Mutations in a minibinder against a fungal MPN domain-containing protein

A phenylalanine on a target helix, contacted from two helices of the binder, marks this site on an MPN domain-containing protein from fungi. All structures here are computed, and the effects on binding are estimates that no experiment has checked.

Target sequence: MRLPHVLQEQFLSLARPNTLKNIETCGILAGNLKNNVLTITTLILPKQTGTSDTCSTENEEDLFEFQNKHDLLTFGWIHTHPTQSCFLSSVDLHTHCSYQLMLPEAIAIVCSPSQTPNFGIFRLTDPPGLDIISTCRAERAFHTHPDKPIYTDASDTGFIEMINFDVNVVDLR

Starting binder, 78 residues: LATAAELAKMSKKELRLYVLMKQSDIVIAIRSGDKAETERVQGYLRKSMAGVAKEYRKREKARKAPNAATGTPDSENN

The phenylalanine, target Phe64, meets Val19 on binder helix 2 and Met49, Val52 and Tyr56 on binder helix 3. Helix 2 also reaches target Leu33, Leu73, Tyr99 and Met102, while binder arginines pair with target Glu60, Glu65, Asp71 and Glu105. Each round mutates the running best, initially the starting binder, and is compared with it.

Round 1. Ile26→Leu changes a helix 2 residue that rests against target Leu73. The variant is predicted to bind much more tightly and becomes the running best. Leu26 only grazes Leu73, while binder Met49 gains contact with target Gln67 and binder Gln23 trades a hydrogen bond to target Thr74 for packing. These contacts do not explain so large a gain, though leucine's greater preference for helices may contribute.

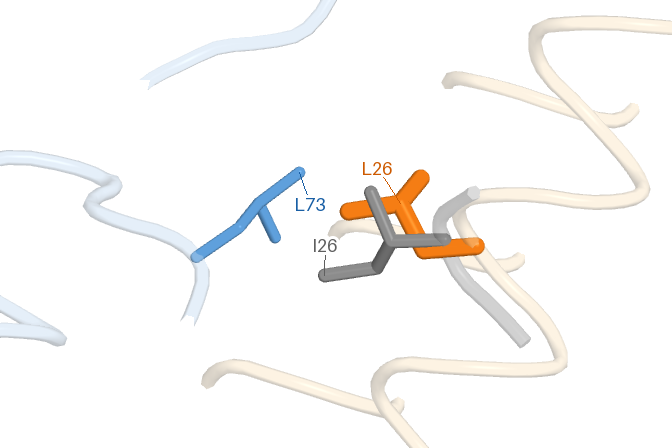
Ile26→Leu beside target Leu73, with the old side chain in gray, the new one in orange and the target in blue. Here and below, any dashes link polar atoms that lie close in one sampled model; the description keeps to bonds found in a majority of the models.

Round 2. Arg16→Lys + Gln23→Arg alters helix 2, where Arg16 forms a salt bridge with target Glu60, and Gln23 lies against target Leu73 and Thr74, hydrogen bonding to the latter's backbone. The pair comes out far behind in the prediction and is dropped. Lys16 keeps the salt bridge, but Arg23 gives up the glutamine's contacts for a hydrogen bond to target Gln67. Losing the backbone bond is a plausible cause, although neither mutation is tested alone.

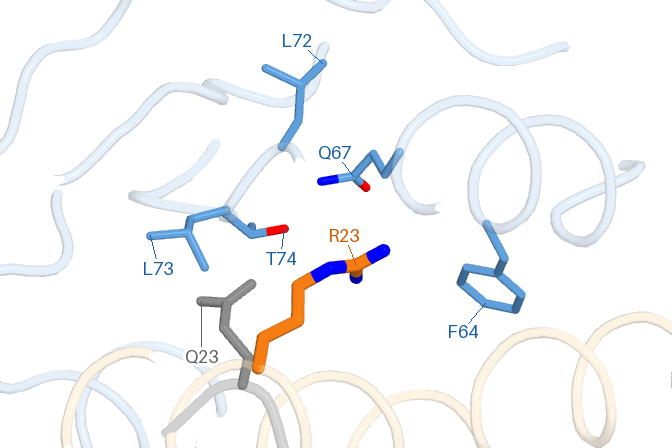
Gln23→Arg with target Phe64, Gln67, Leu72, Leu73 and Thr74.

Round 3. Lys12→His + Arg31→Asn + Ala53→Lys spans both helices. On helix 2, Lys12 touches target Glu60 and bonds to the backbone of target Thr57, and Arg31 pairs with target Glu105; on helix 3, Ala53 meets target Glu61 and Glu65. Predicted binding is much weaker, so the running best stands. Lys53 adds a salt bridge to Glu65, but His12 loses the backbone bond and Asn31 the charge pair. Those losses may outweigh the addition.

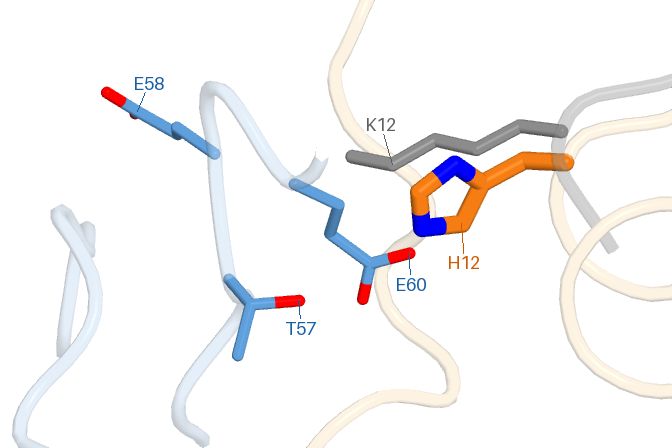
Lys12→His near target Thr57, Glu58 and Glu60.

Round 4. In Gln42→Leu + Met49→Gln, both on helix 3, the glutamine being replaced brushes target Asp71 and the methionine lies across target Phe64, Gln67 and Asn68. The prediction is essentially unchanged, and neither mutation is kept. Leu42 remains marginal and Gln49 retains only Asn68, suggesting that the methionine's wider reach is dispensable here.

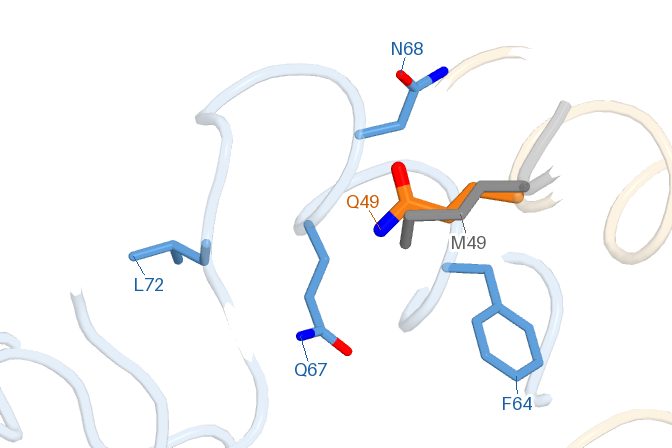
Met49→Gln with target Phe64, Gln67, Asn68 and Leu72.

Round 5. Leu17→Phe + Leu20→Phe + Arg46→His replaces two helix 2 leucines and a helix 3 arginine. Leu17 touches target Ser98, Leu20 meets target Thr74, Tyr99 and Met102, and Arg46 contacts target Asn68 and pairs with target Asp71. This combination comes out ahead in the prediction, and all three mutations carry forward. Phe17 reaches target Leu101 as well as Ser98, Phe20 sits against Ser98, Tyr99 and Met102, and His46 holds Asp71 through a hydrogen bond. The rings may cover this largely nonpolar patch more fully, but no single mutation can be credited.

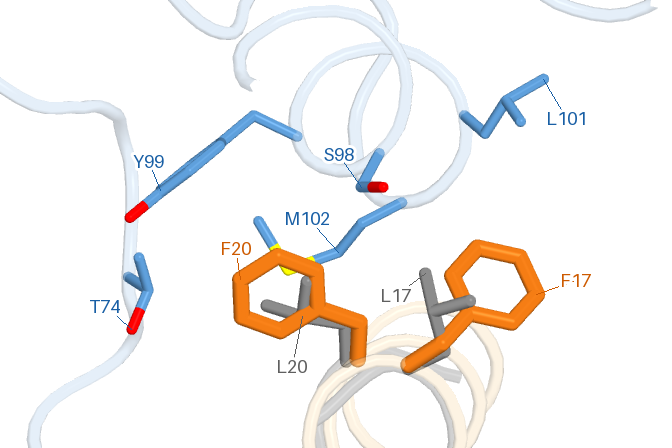
Leu17→Phe + Leu20→Phe with target Thr74, Ser98, Tyr99, Leu101 and Met102.

Round 6. Ala53→Val + Tyr56→Leu acts on helix 3. Ala53 touches target Glu61, while Tyr56 lies against target Glu60, Glu61 and Phe64 and hydrogen bonds to that Glu60. The design is predicted to bind more tightly and takes over as the running best. Val53 contacts target Phe64 and Glu65, Leu56 preserves the tyrosine's packing without its hydrogen bond, and binder Arg16 now meets Phe64 too. Better enclosure of that ring is a likely benefit of the pair.

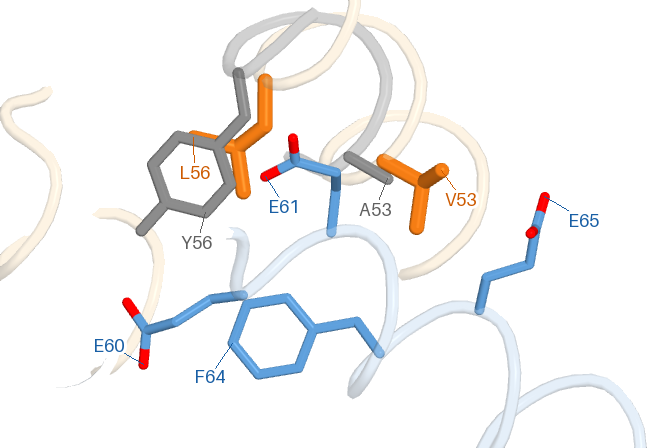
Ala53→Val + Tyr56→Leu with target Glu60, Glu61, Phe64 and Glu65.

Round 7. Asp74→Lys reverses a charge in the binder's C-terminal loop, where the aspartate has no lasting contact with the target. Predicted binding stays about the same, and the aspartate is retained. The lysine finds no stable partner either, so this charge probably lies too far from the interface to matter.

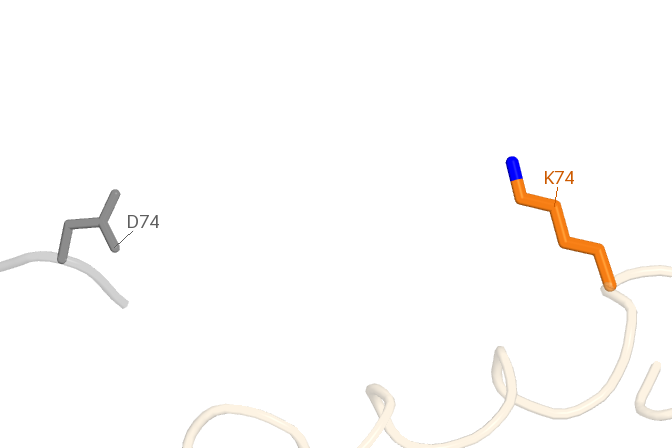
Asp74→Lys, with the old binder overlaid on the new pose and no target residue near enough to draw.

Round 8. Arg31→Tyr + Gln42→His replaces the helix 2 partner of target Glu105 and a helix 3 residue that now hydrogen bonds to target Asp71. The variant comes out level in the prediction and is set aside. Tyr31 hydrogen bonds to Glu105 and leans on target Leu33 and Asn36, while His42 maintains the bond to Asp71. The tyrosine's contacts may compensate for the missing salt bridge.

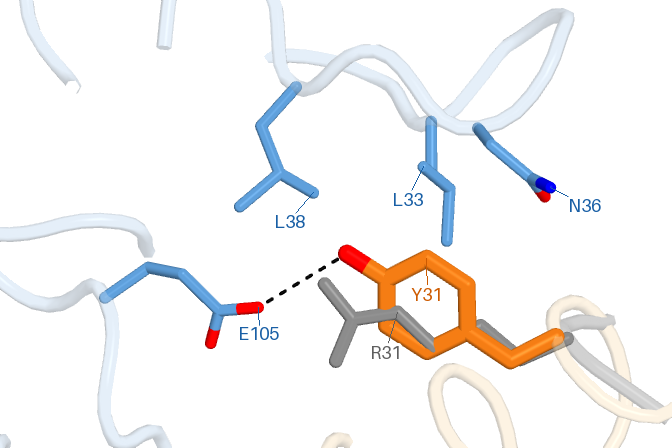
Arg31→Tyr among target Leu33, Asn36, Leu38 and Glu105.

Round 9. Val19→Met + Ile30→His + His46→Met changes the helix 2 residues touching target Phe64 and Leu33, respectively, and the helix 3 histidine bonded to target Asn68 and Asp71. The result is predicted to bind far more weakly and is discarded. Met19 has no persistent target contact, His30 still meets Leu33, and Met46 keeps only its backbone bond to Asn68. Lost packing at Phe64, the missing bond to Asp71 and a polar ring beside Leu33 could each contribute.

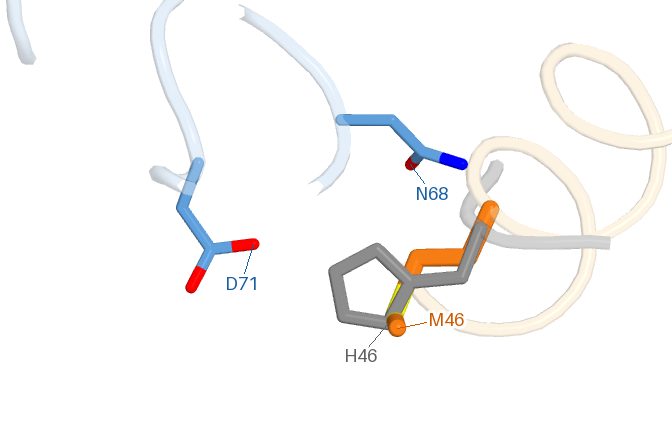
His46→Met beside target Asn68 and Asp71.

Round 10. Phe17→Leu + Val19→Trp shrinks one helix 2 side chain and enlarges another. Phe17 rests on target Leu101 and Met102, and Val19 on target Phe64. In the prediction this pair falls behind, leaving the running best in place. Leu17 disengages, whereas Trp19 spreads over target Phe64, Gln67 and Asn68, and binder Met49 loses Phe64. The bulky indole may crowd its neighbors, though the lost phenylalanine could also matter.

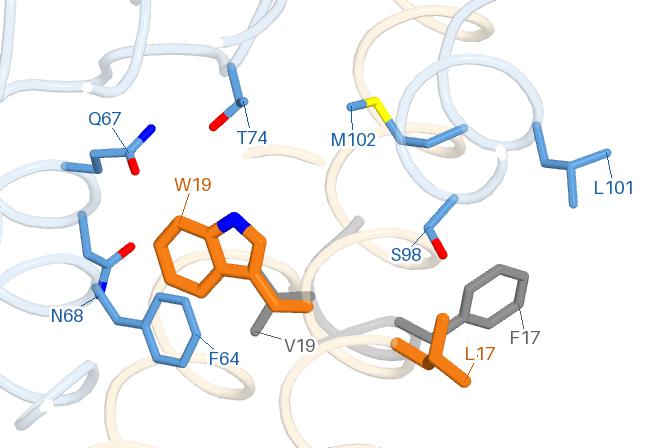
Phe17→Leu + Val19→Trp with target residues including Phe64, Gln67, Asn68, Leu101 and Met102.

Round 11. Asp74→Thr + Glu76→Asp alters the binder's terminal loop, where Asp74 has no regular partner and Glu76 skims target Ser56. No appreciable change in binding is predicted, and the pair is not adopted. Neither new residue settles against the target, consistent with a tail that contributes little.

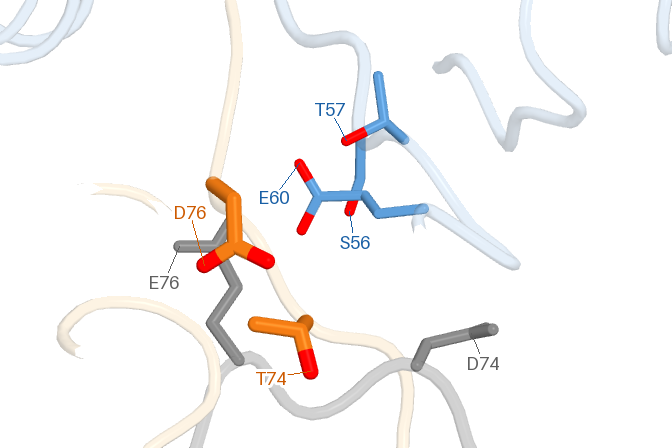
Asp74→Thr + Glu76→Asp near target Ser56, Thr57 and Glu60, with the old binder overlaid on the new pose.

Round 12. Phe17→Ile + Phe20→Lys replaces both helix 2 rings, the first touching target Leu101 and Met102 and the second target Thr74, Ser98, Tyr99 and Met102. The prediction puts the variant on a par with the running best, which is retained. Ile17 only brushes Met102, but Lys20 keeps Ser98, Tyr99 and Met102. The lysine's hydrocarbon stem may stand in for the ring, and aromatic side chains appear optional at both positions.

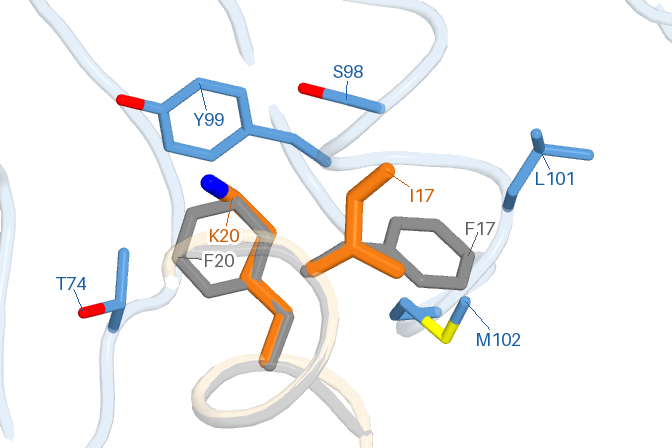
Phe17→Ile + Phe20→Lys with target Thr74, Ser98, Tyr99, Leu101 and Met102.

Round 13. Phe20→Trp + His46→Arg + Ala50→Lys involves the ring on the patch around target Tyr99, the histidine bonded to target Asp71, and a helix 3 alanine just within reach of target Asn68. The design is expected to bind about as tightly as before and is not carried forward. Trp20 covers the same patch apart from target Thr74, Arg46 restores the salt bridge to Asp71, and Lys50 stays peripheral. The extra bulk and charge seem to bring no net benefit.

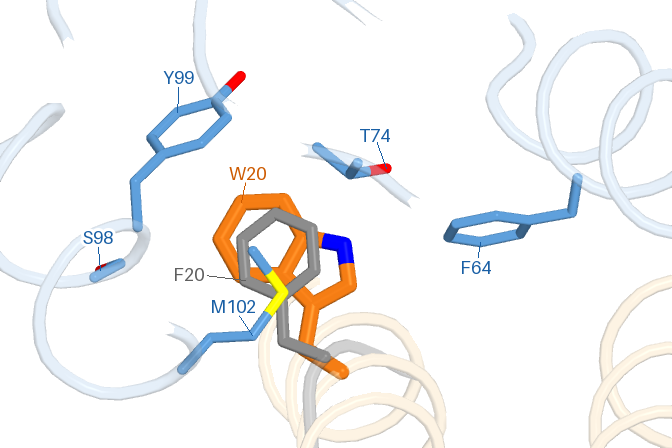
Phe20→Trp with target Phe64, Thr74, Ser98, Tyr99 and Met102.

Round 14. Arg16→Glu + Phe20→Met reverses the charge of the helix 2 residue contacting target Glu60 and Phe64, and again replaces the ring by target Tyr99. Predicted binding holds roughly steady, so the running best stays. Met20 touches target Ser98, Tyr99 and Met102. Glu16 sits against Phe64 and the like-charged target Glu60, which gains a salt bridge from binder Lys12 that may offset the repulsion.

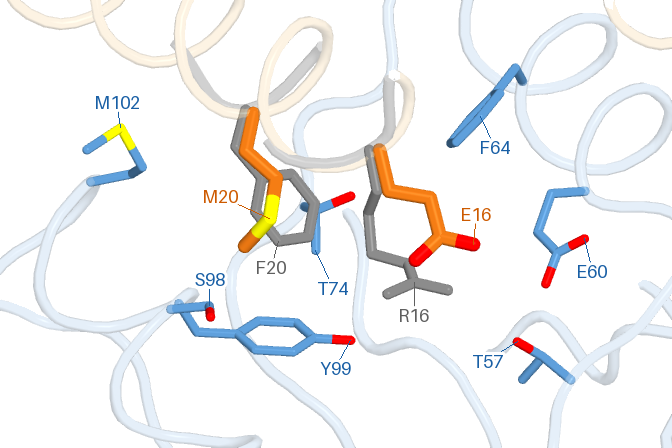
Arg16→Glu + Phe20→Met with target residues including Glu60, Phe64, Ser98, Tyr99 and Met102.

Round 15. Phe17→Leu + His46→Arg restores two starting residues, replacing the ring on target Leu101 and Met102 and the histidine bonded to target Asp71. The two designs come out about even in the prediction, and the reversions are not kept. Leu17 again lacks a stable contact, while Arg46 pairs with Asp71. Since Leu17 is tolerated here, Trp19 is the likelier cause of the setback in round 10.

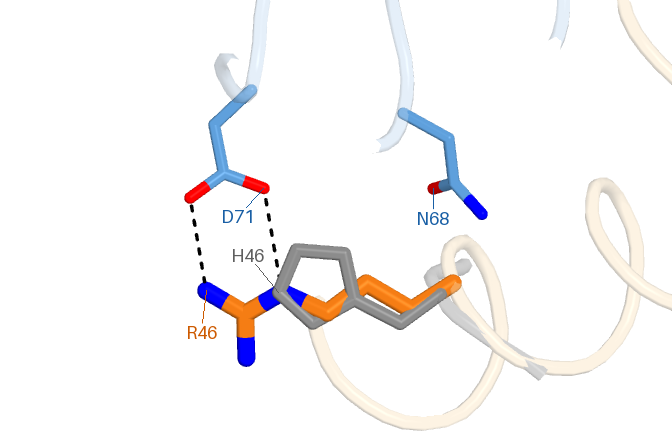
His46→Arg beside target Asn68 and Asp71.

Round 16. Met10→Phe + His46→Lys + Asp74→Lys changes the same histidine, along with two loop residues that make no sustained target contact. The prediction shows little difference, and the running best remains. Lys46 forms a salt bridge with target Asp71 and hydrogen bonds to target Asn68, while both loop positions stay unengaged. Lysine appears to be another adequate partner for Asp71.

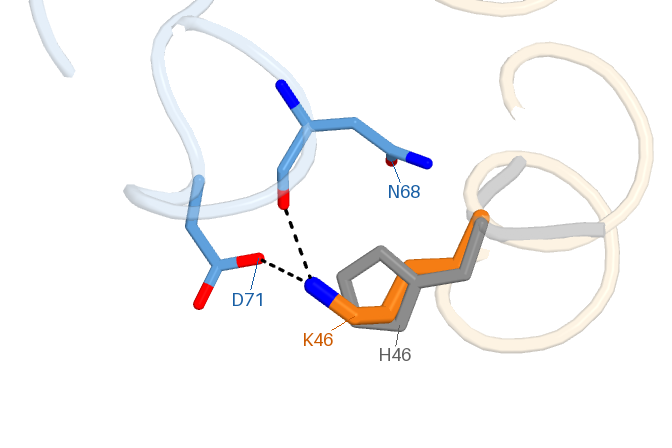
His46→Lys beside target Asn68 and Asp71.

The best design overall is that of round 6, which carries Leu17→Phe + Leu20→Phe + Ile26→Leu + Arg46→His + Ala53→Val + Tyr56→Leu. It is predicted to bind much more tightly than the start, and its interface is modeled with confidence.

Final binder: LATAAELAKMSKKELRFYVFMKQSDLVIAIRSGDKAETERVQGYLHKSMAGVVKELRKREKARKAPNAATGTPDSENN

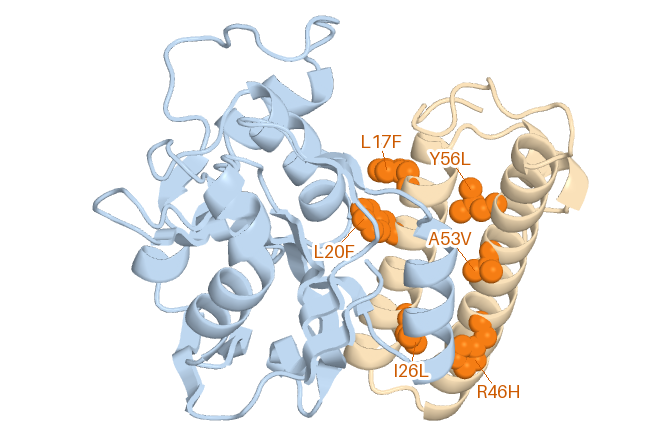
The final complex, with the target in pale blue, the binder in pale orange and the side chains that differ from the start as orange spheres.

The predictions favor a binder that surrounds target Phe64 with nonpolar side chains of moderate size: Val19, Val52, Val53 and Leu56, with Met49 more replaceable. On binder helix 2 they favor leucine over isoleucine at position 26, the only gain traced to a single mutation, and a Gln23 that bonds to the backbone of target Thr74. The patch around target Tyr99 and Met102 accepts varied long or aromatic side chains at binder position 20, and the ring at 17 is optional. Target Asp71 is suited by a hydrogen bond donor at binder position 46, whether histidine, arginine or lysine, and target Glu105 by arginine or tyrosine at 31.

The changes to avoid, each seen only alongside other mutations, are larger residues at binder position 19, arginine at 23, histidine at 30, methionine at 46, and the combination of His12, Asn31 and Lys53. The mutations tried in the binder's loops offer no predicted advantage.